Designing a minibinder for a Mobiluncus DUF3168 protein

The target is a DUF3168 domain-containing protein from Mobiluncus.

Target sequence: MIAQARRELKESLQEGFPEVKVYAFPPDRLEGPAVILDTAPAVDTGDTYQSFNIGFKITLIAARAGDLEIEVSSLDAMISALLATLENSEISGGSHFIAQAADGQQFLAYELTATTDYRKE

Starting binder sequence: GIAYRIDLGDASLEAMRLIMSMGRVRDEEQAREFVRSLREIARRNPRDRPAVENAIRQLRERRRRQ

All structures and outcomes here are computed predictions, and none has been checked by experiment.

The first candidate changes the binder's G to K at position 1, Y to R at position 4 and I to L at position 19. G1 makes backbone hydrogen bonds with target P27 and D28, Y4 pairs with and rests against target Q100, and I19 touches target I98. The ranking is about the same. The backbone bonds persist, probably because they need no particular side chain. The starting design remains the reference, the best design so far, on which each candidate is built.

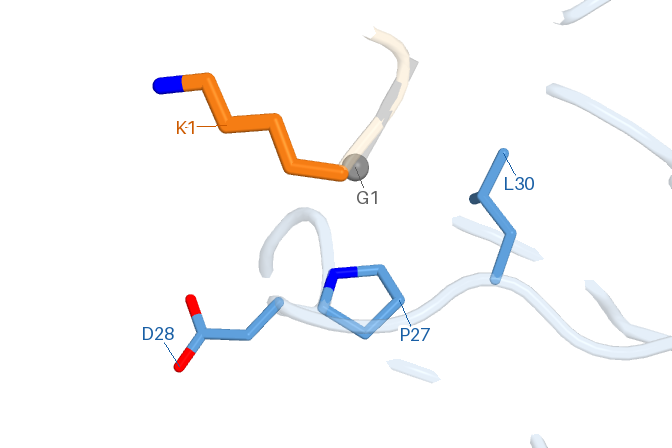
G to K at position 1 near target P27, D28 and L30, with the old side chain gray, the new one orange and target residues blue. Only one of the repeated predictions is pictured each time, with dashes for its possible hydrogen bonds; the text counts only contacts that most of the models share.

Next come I to L at position 2 and M to R at position 20. I2 sits among target L30, F97 and A99, while M20, on the first helix, meets target I98. This candidate ranks worse. L2 loses target F97, and R20 leaves I98 to form a salt bridge with target E71, close to target R64. Lost nonpolar packing or repulsion between the arginines could be responsible.

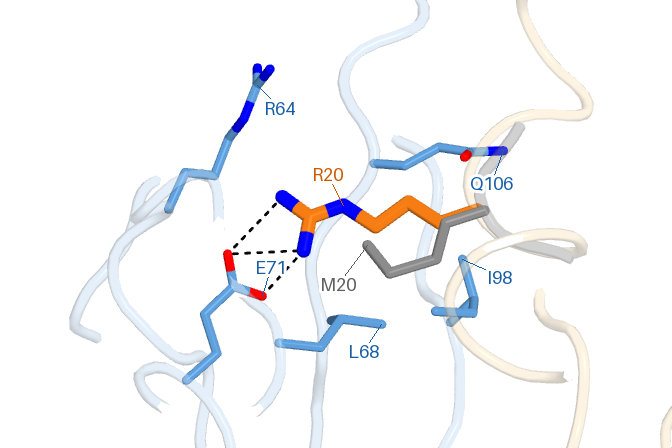
M to R at position 20, with target R64, E71 and I98.

The third candidate has A to I at position 3, I to V at position 6 and E to R at position 33. Strand residues A3 and I6 pair with the backbone of target Q100 and I98, respectively, and E33 has no lasting target contact. Its rank is essentially unchanged. Both pairings survive, and I3 adds packing against target A101 and A102 without evident net benefit.

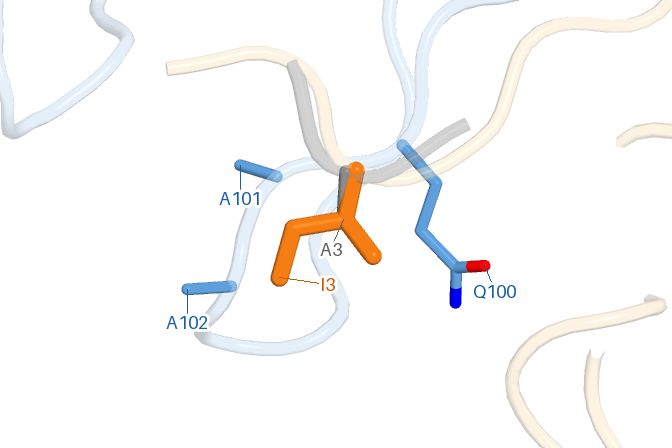
A to I at position 3, with target Q100, A101 and A102.

I to W at position 6 and M to A at position 20 alter two residues that meet target I98, one by its backbone and one by packing. The result ranks far worse, with no reliable placement on the target. Tryptophan may crowd the strand, or alanine may leave a gap.

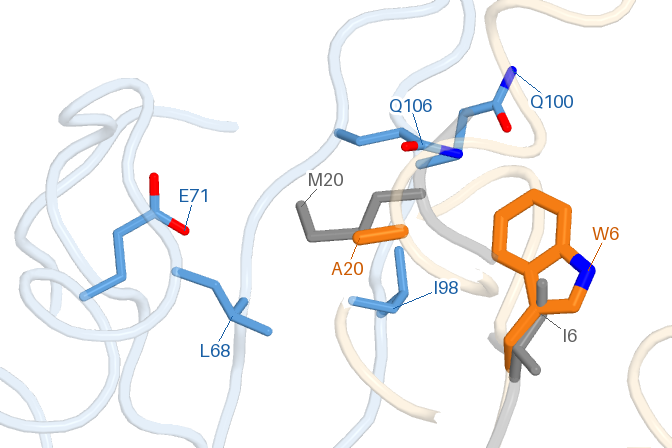
I to W at position 6 and M to A at position 20, around target I98.

Another candidate combines L to Y at position 8, R to H at position 17 and M to V at position 20. Loop residue L8 bonds to the backbone of target H96 and lies against H96, F97 and I98. R17 touches target L68, and M20 target I98. It ranks far worse. The predicted arrangement is too uncertain for contacts to explain why.

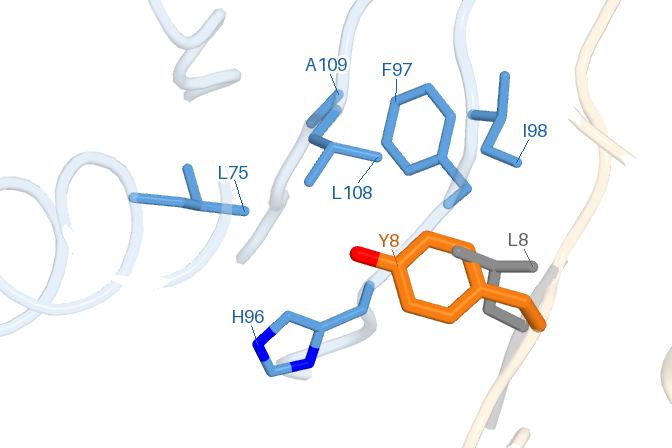
L to Y at position 8, with target H96, F97 and I98.

At the binder's tip, G to M at position 1 accompanies I to L at position 2. G1 bonds to target P27 and D28, and I2 contacts target L30, F97 and A99. The pair ranks worse. M1 trades those bonds for one with target A102 and packing against target P26, P27 and L30. L2 again misses target F97, suggesting that isoleucine's branching fits better, although this mutation is never tested alone.

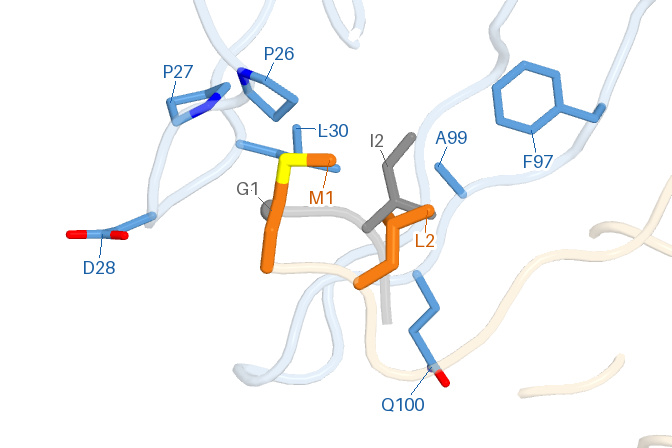
G to M at position 1 and I to L at position 2, with target P27, L30 and F97.

Now take I to V at position 6 with M to Q at position 16. I6 pairs with target I98, and helical M16 leans on target L68 and L108. This candidate ranks better, and both mutations enter the reference. V6 keeps the pairing and Q16 only grazes the target, while binder M20 gains packing and G23 a hydrogen bond, both with target Q106. The helix may settle more favorably, but neither mutation can be credited alone.

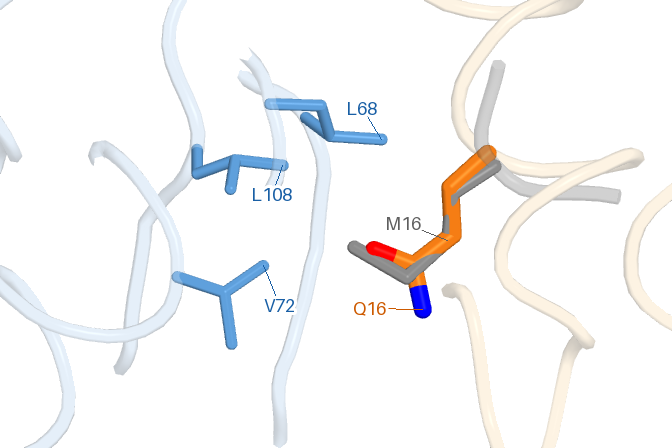
M to Q at position 16, with target L68, V72 and L108.

On the strand, Y to F at position 4 joins D to L at position 7. Y4 lies along target Q100, and D7 brushes target H96 and F97. The ranking is far worse, and no dependable complex emerges. Both mutations remove polar groups, but the cause is unresolved.

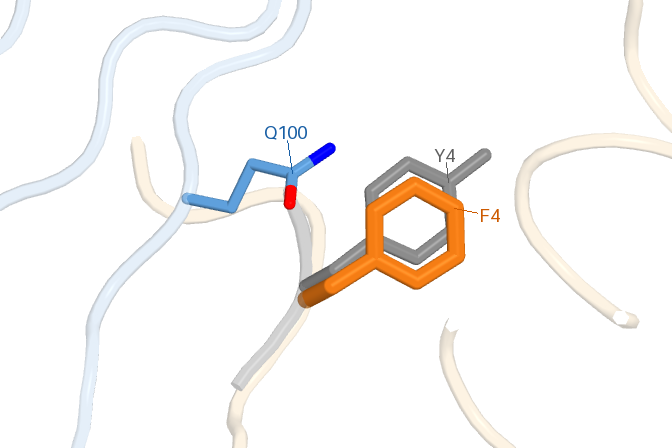
Y to F at position 4, beside target Q100.

The ninth candidate carries Y to W at position 4, M to Y at position 20 and G to L at position 23. Y4 contacts target Q100, M20 now nestles among target R64, I98, Q106, F107 and L108, and the G23 backbone bonds to target Q106. It ranks far worse. W4 keeps its contacts, but Y20 gives up target R64, F107 and L108 for L68 and E71, and L23 loses the hydrogen bond. Bulkier side chains may disturb the seating of the helix.

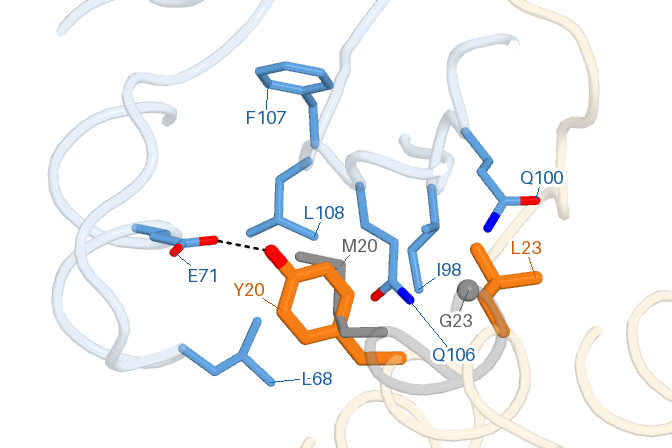
M to Y at position 20 and G to L at position 23, with target E71, Q106 and L108.

Consider R to L at position 5 with L to E at position 8. R5 rests on target F97 and forms a salt bridge with target E111, while L8 covers target H96, F97 and I98. This design ranks far worse and cannot be placed with confidence. Removing the bridging charge and putting a carboxylate on a nonpolar patch are both plausible costs.

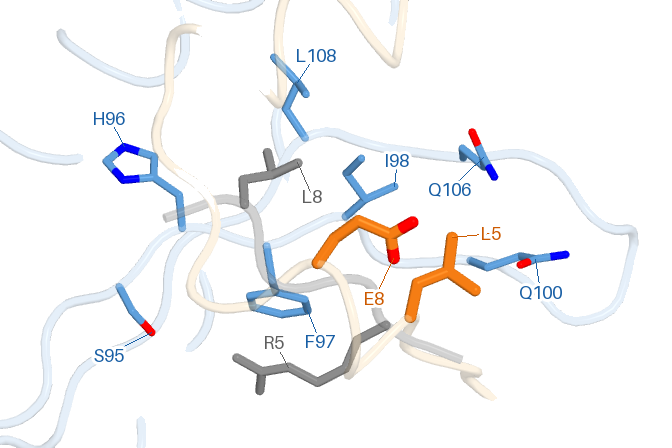
R to L at position 5 and L to E at position 8, with target H96, F97 and I98.

L to F at position 8 and M to H at position 20 replace two residues whose contacts include target I98. The candidate ranks worse. F8 reaches target L108 but loses F97, and H20 shifts to target D67, L68 and E71. Binder L13 and I19 also lose their packing, so the new polar bonds, including H20 to target E71, seem insufficient compensation.

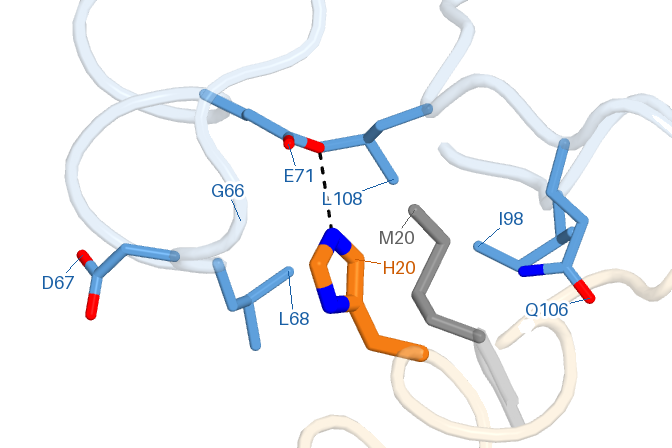
M to H at position 20, with target D67, L68 and E71.

Farther along the helix come M to H at position 22 and G to Y at position 23. M22 skims target Q106, to which the G23 backbone bonds. Together they rank far worse, leaving the binder's placement uncertain. There may be no room for a ring where glycine sits.

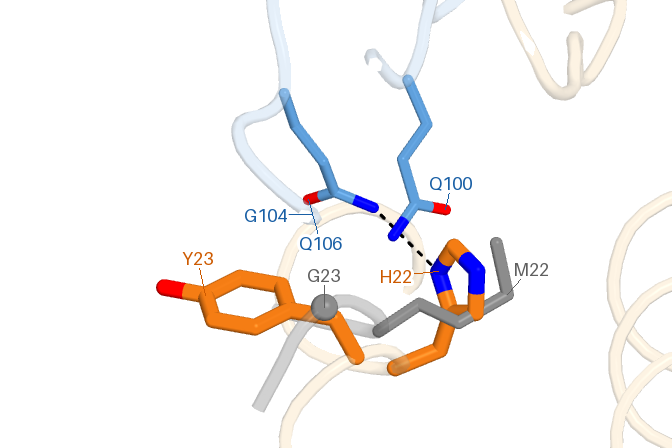
M to H at position 22 and G to Y at position 23, with target Q100, G104 and Q106.

The next candidate has G to K at position 1, R to I at position 17 and G to R at position 23. G1 bonds to target P27 and D28, R17 lightly touches target L68, and G23 bonds to target Q106. It ranks far worse, without a trustworthy arrangement. Since K1 is tolerated in the first candidate, suspicion falls more on the other two mutations.

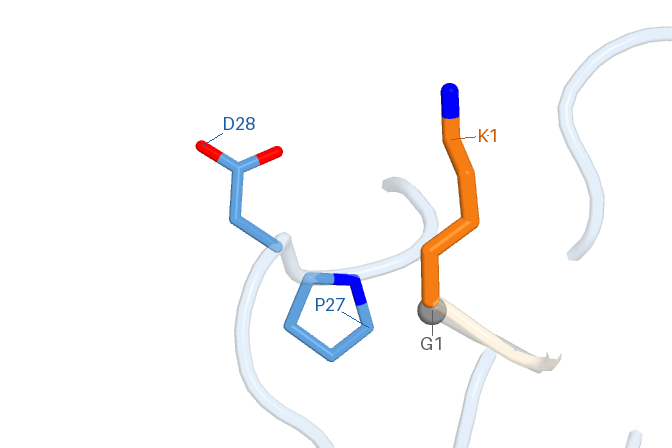
G to K at position 1, with target P27 and D28.

G to S at position 1 is then combined with Y to G at position 4 and D to T at position 27. G1 bonds to target P27 and D28, Y4 lies along target Q100, and binder D27 makes no stable target contact. This candidate ranks far better and becomes the reference. S1 touches target P27 and hydrogen bonds to its backbone, G4 retains the strand pairing, and a backbone bond to target Q106 appears at M20 as the one at G23 disappears. The tyrosine ring seems dispensable here, though the gain belongs to the three mutations together.

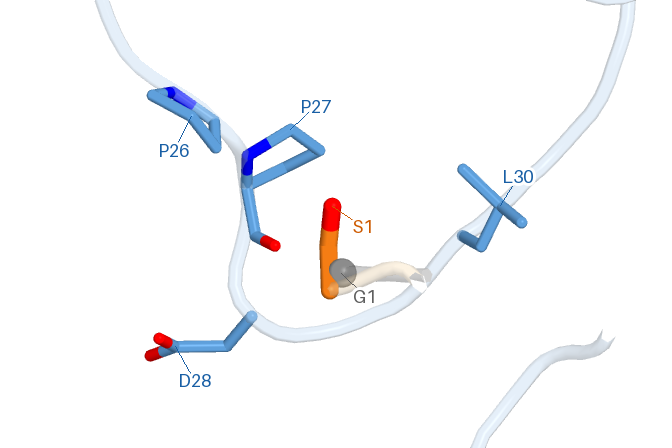
G to S at position 1, with target P26, P27 and D28.

M to I at position 20 comes with Q to V at position 58. M20 fills the site around target I98 and Q106, and Q58, on the third helix, hydrogen bonds to target Q100. The result ranks far worse. I20 packs only against target L68 and L108, binder L13 and I19 lose packing, and V58 cannot make the side-chain bond. Methionine's reach and glutamine's amide may both matter.

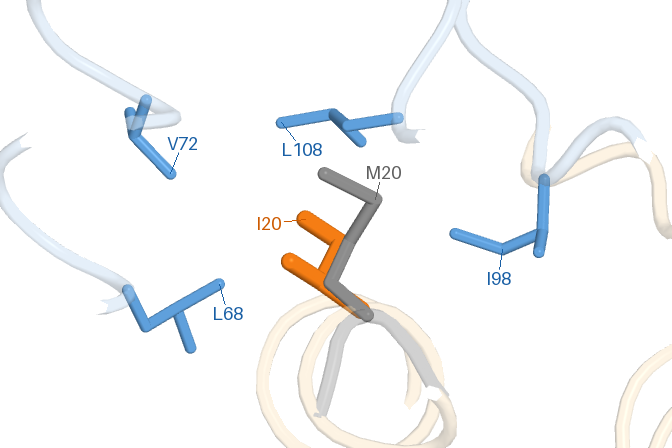
M to I at position 20 near target L68, I98 and L108, with the old binder overlaid on the new pose.

Another set is A to R at position 3, L to F at position 13 and M to L at position 22. A3 pairs with target Q100 and touches A102, L13 meets target L68 and E69, and M22 grazes target Q100 and Q106. It ranks worse. R3 adds target A101 and little else changes, so the contacts do not explain the decline.

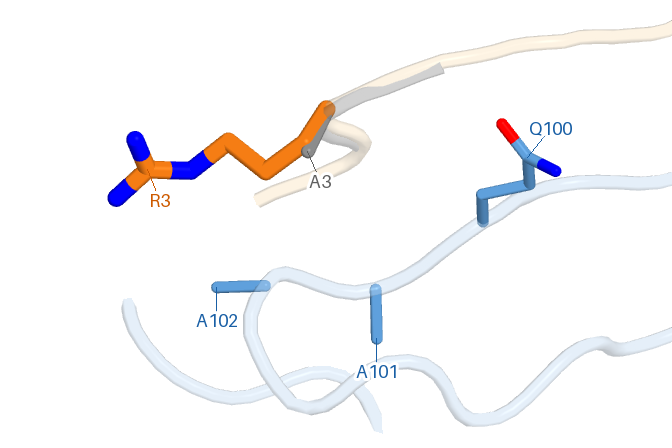
A to R at position 3, with target Q100, A101 and A102.

Now S to Y at position 1 joins G to T at position 23 and Q to N at position 58. S1 bonds to target P27, G23 skims target G104 and Q106, and Q58 bonds to target Q100. The candidate ranks far worse. Y1 and T23 add packing and N58 keeps its bond, but binder I19 loses a backbone bond to target Q106, and M20 loses target R64 and F107. A side chain at position 23 may push the helix out of place.

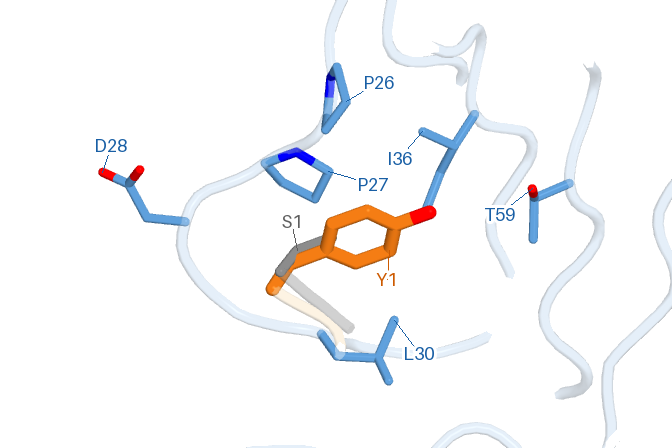
S to Y at position 1, with target P26, P27, L30 and I36.

L to V at position 18 and R to L at position 62 change two helical residues without persistent target contacts. The ranking stays about level, and the reference is kept. L62 only brushes target Q100, consistent with both positions being peripheral.

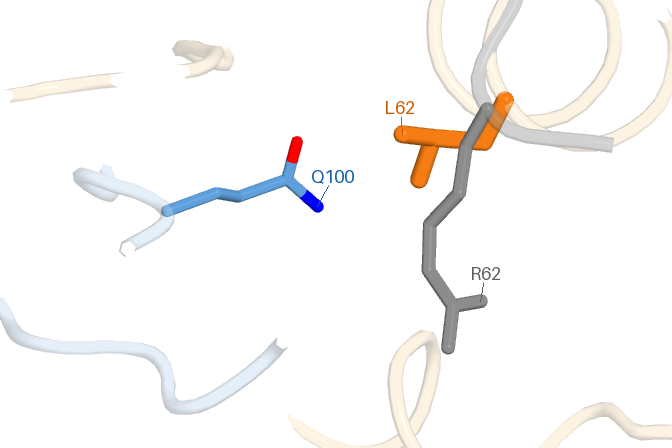
R to L at position 62, near target Q100.

The best design is the fourteenth candidate, which ranks far better than the start and has a confidently predicted interface. It carries G to S at position 1, Y to G at position 4, I to V at position 6, M to Q at position 16 and D to T at position 27.

Final binder sequence: SIAGRVDLGDASLEAQRLIMSMGRVRTEEQAREFVRSLREIARRNPRDRPAVENAIRQLRERRRRQ

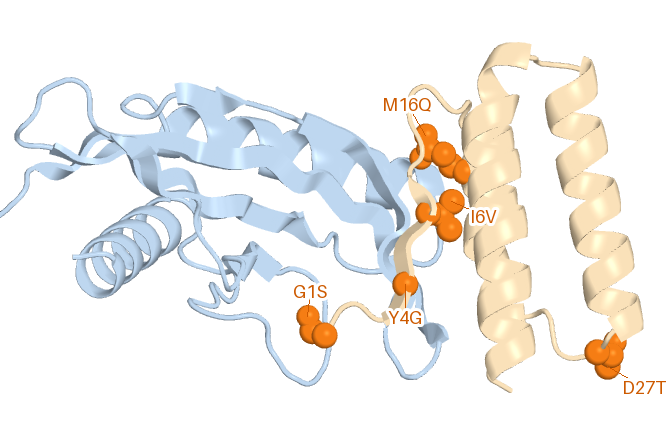
The final complex, with the target pale blue, the binder pale orange and side chains that differ from the start as orange spheres.

The predictions favor a binder whose strand and adjoining loop pair with the backbone of target H96, I98 and Q100. Small residues suffice at positions 3, 4 and 6, and serine suits position 1 beside target P27. Around target F97, the favored side chains are branched I2, aliphatic L8 and positive R5, which also reaches target E111. On the helices, the predictions favor nonpolar L13 against target L68, I19 against target I98, a long, flexible M20 among target R64, I98, Q106, F107 and L108, and an amide at position 58 for target Q100.

Because mutations always come in groups, what to avoid is an inference. Every candidate that replaces binder I2, L8, M20 or G23 ranks worse or far worse. The predictions therefore favor keeping those residues, leaving position 23 without a side chain, and avoiding added bulk or polar bonds that come at the expense of packing around target F97 and I98.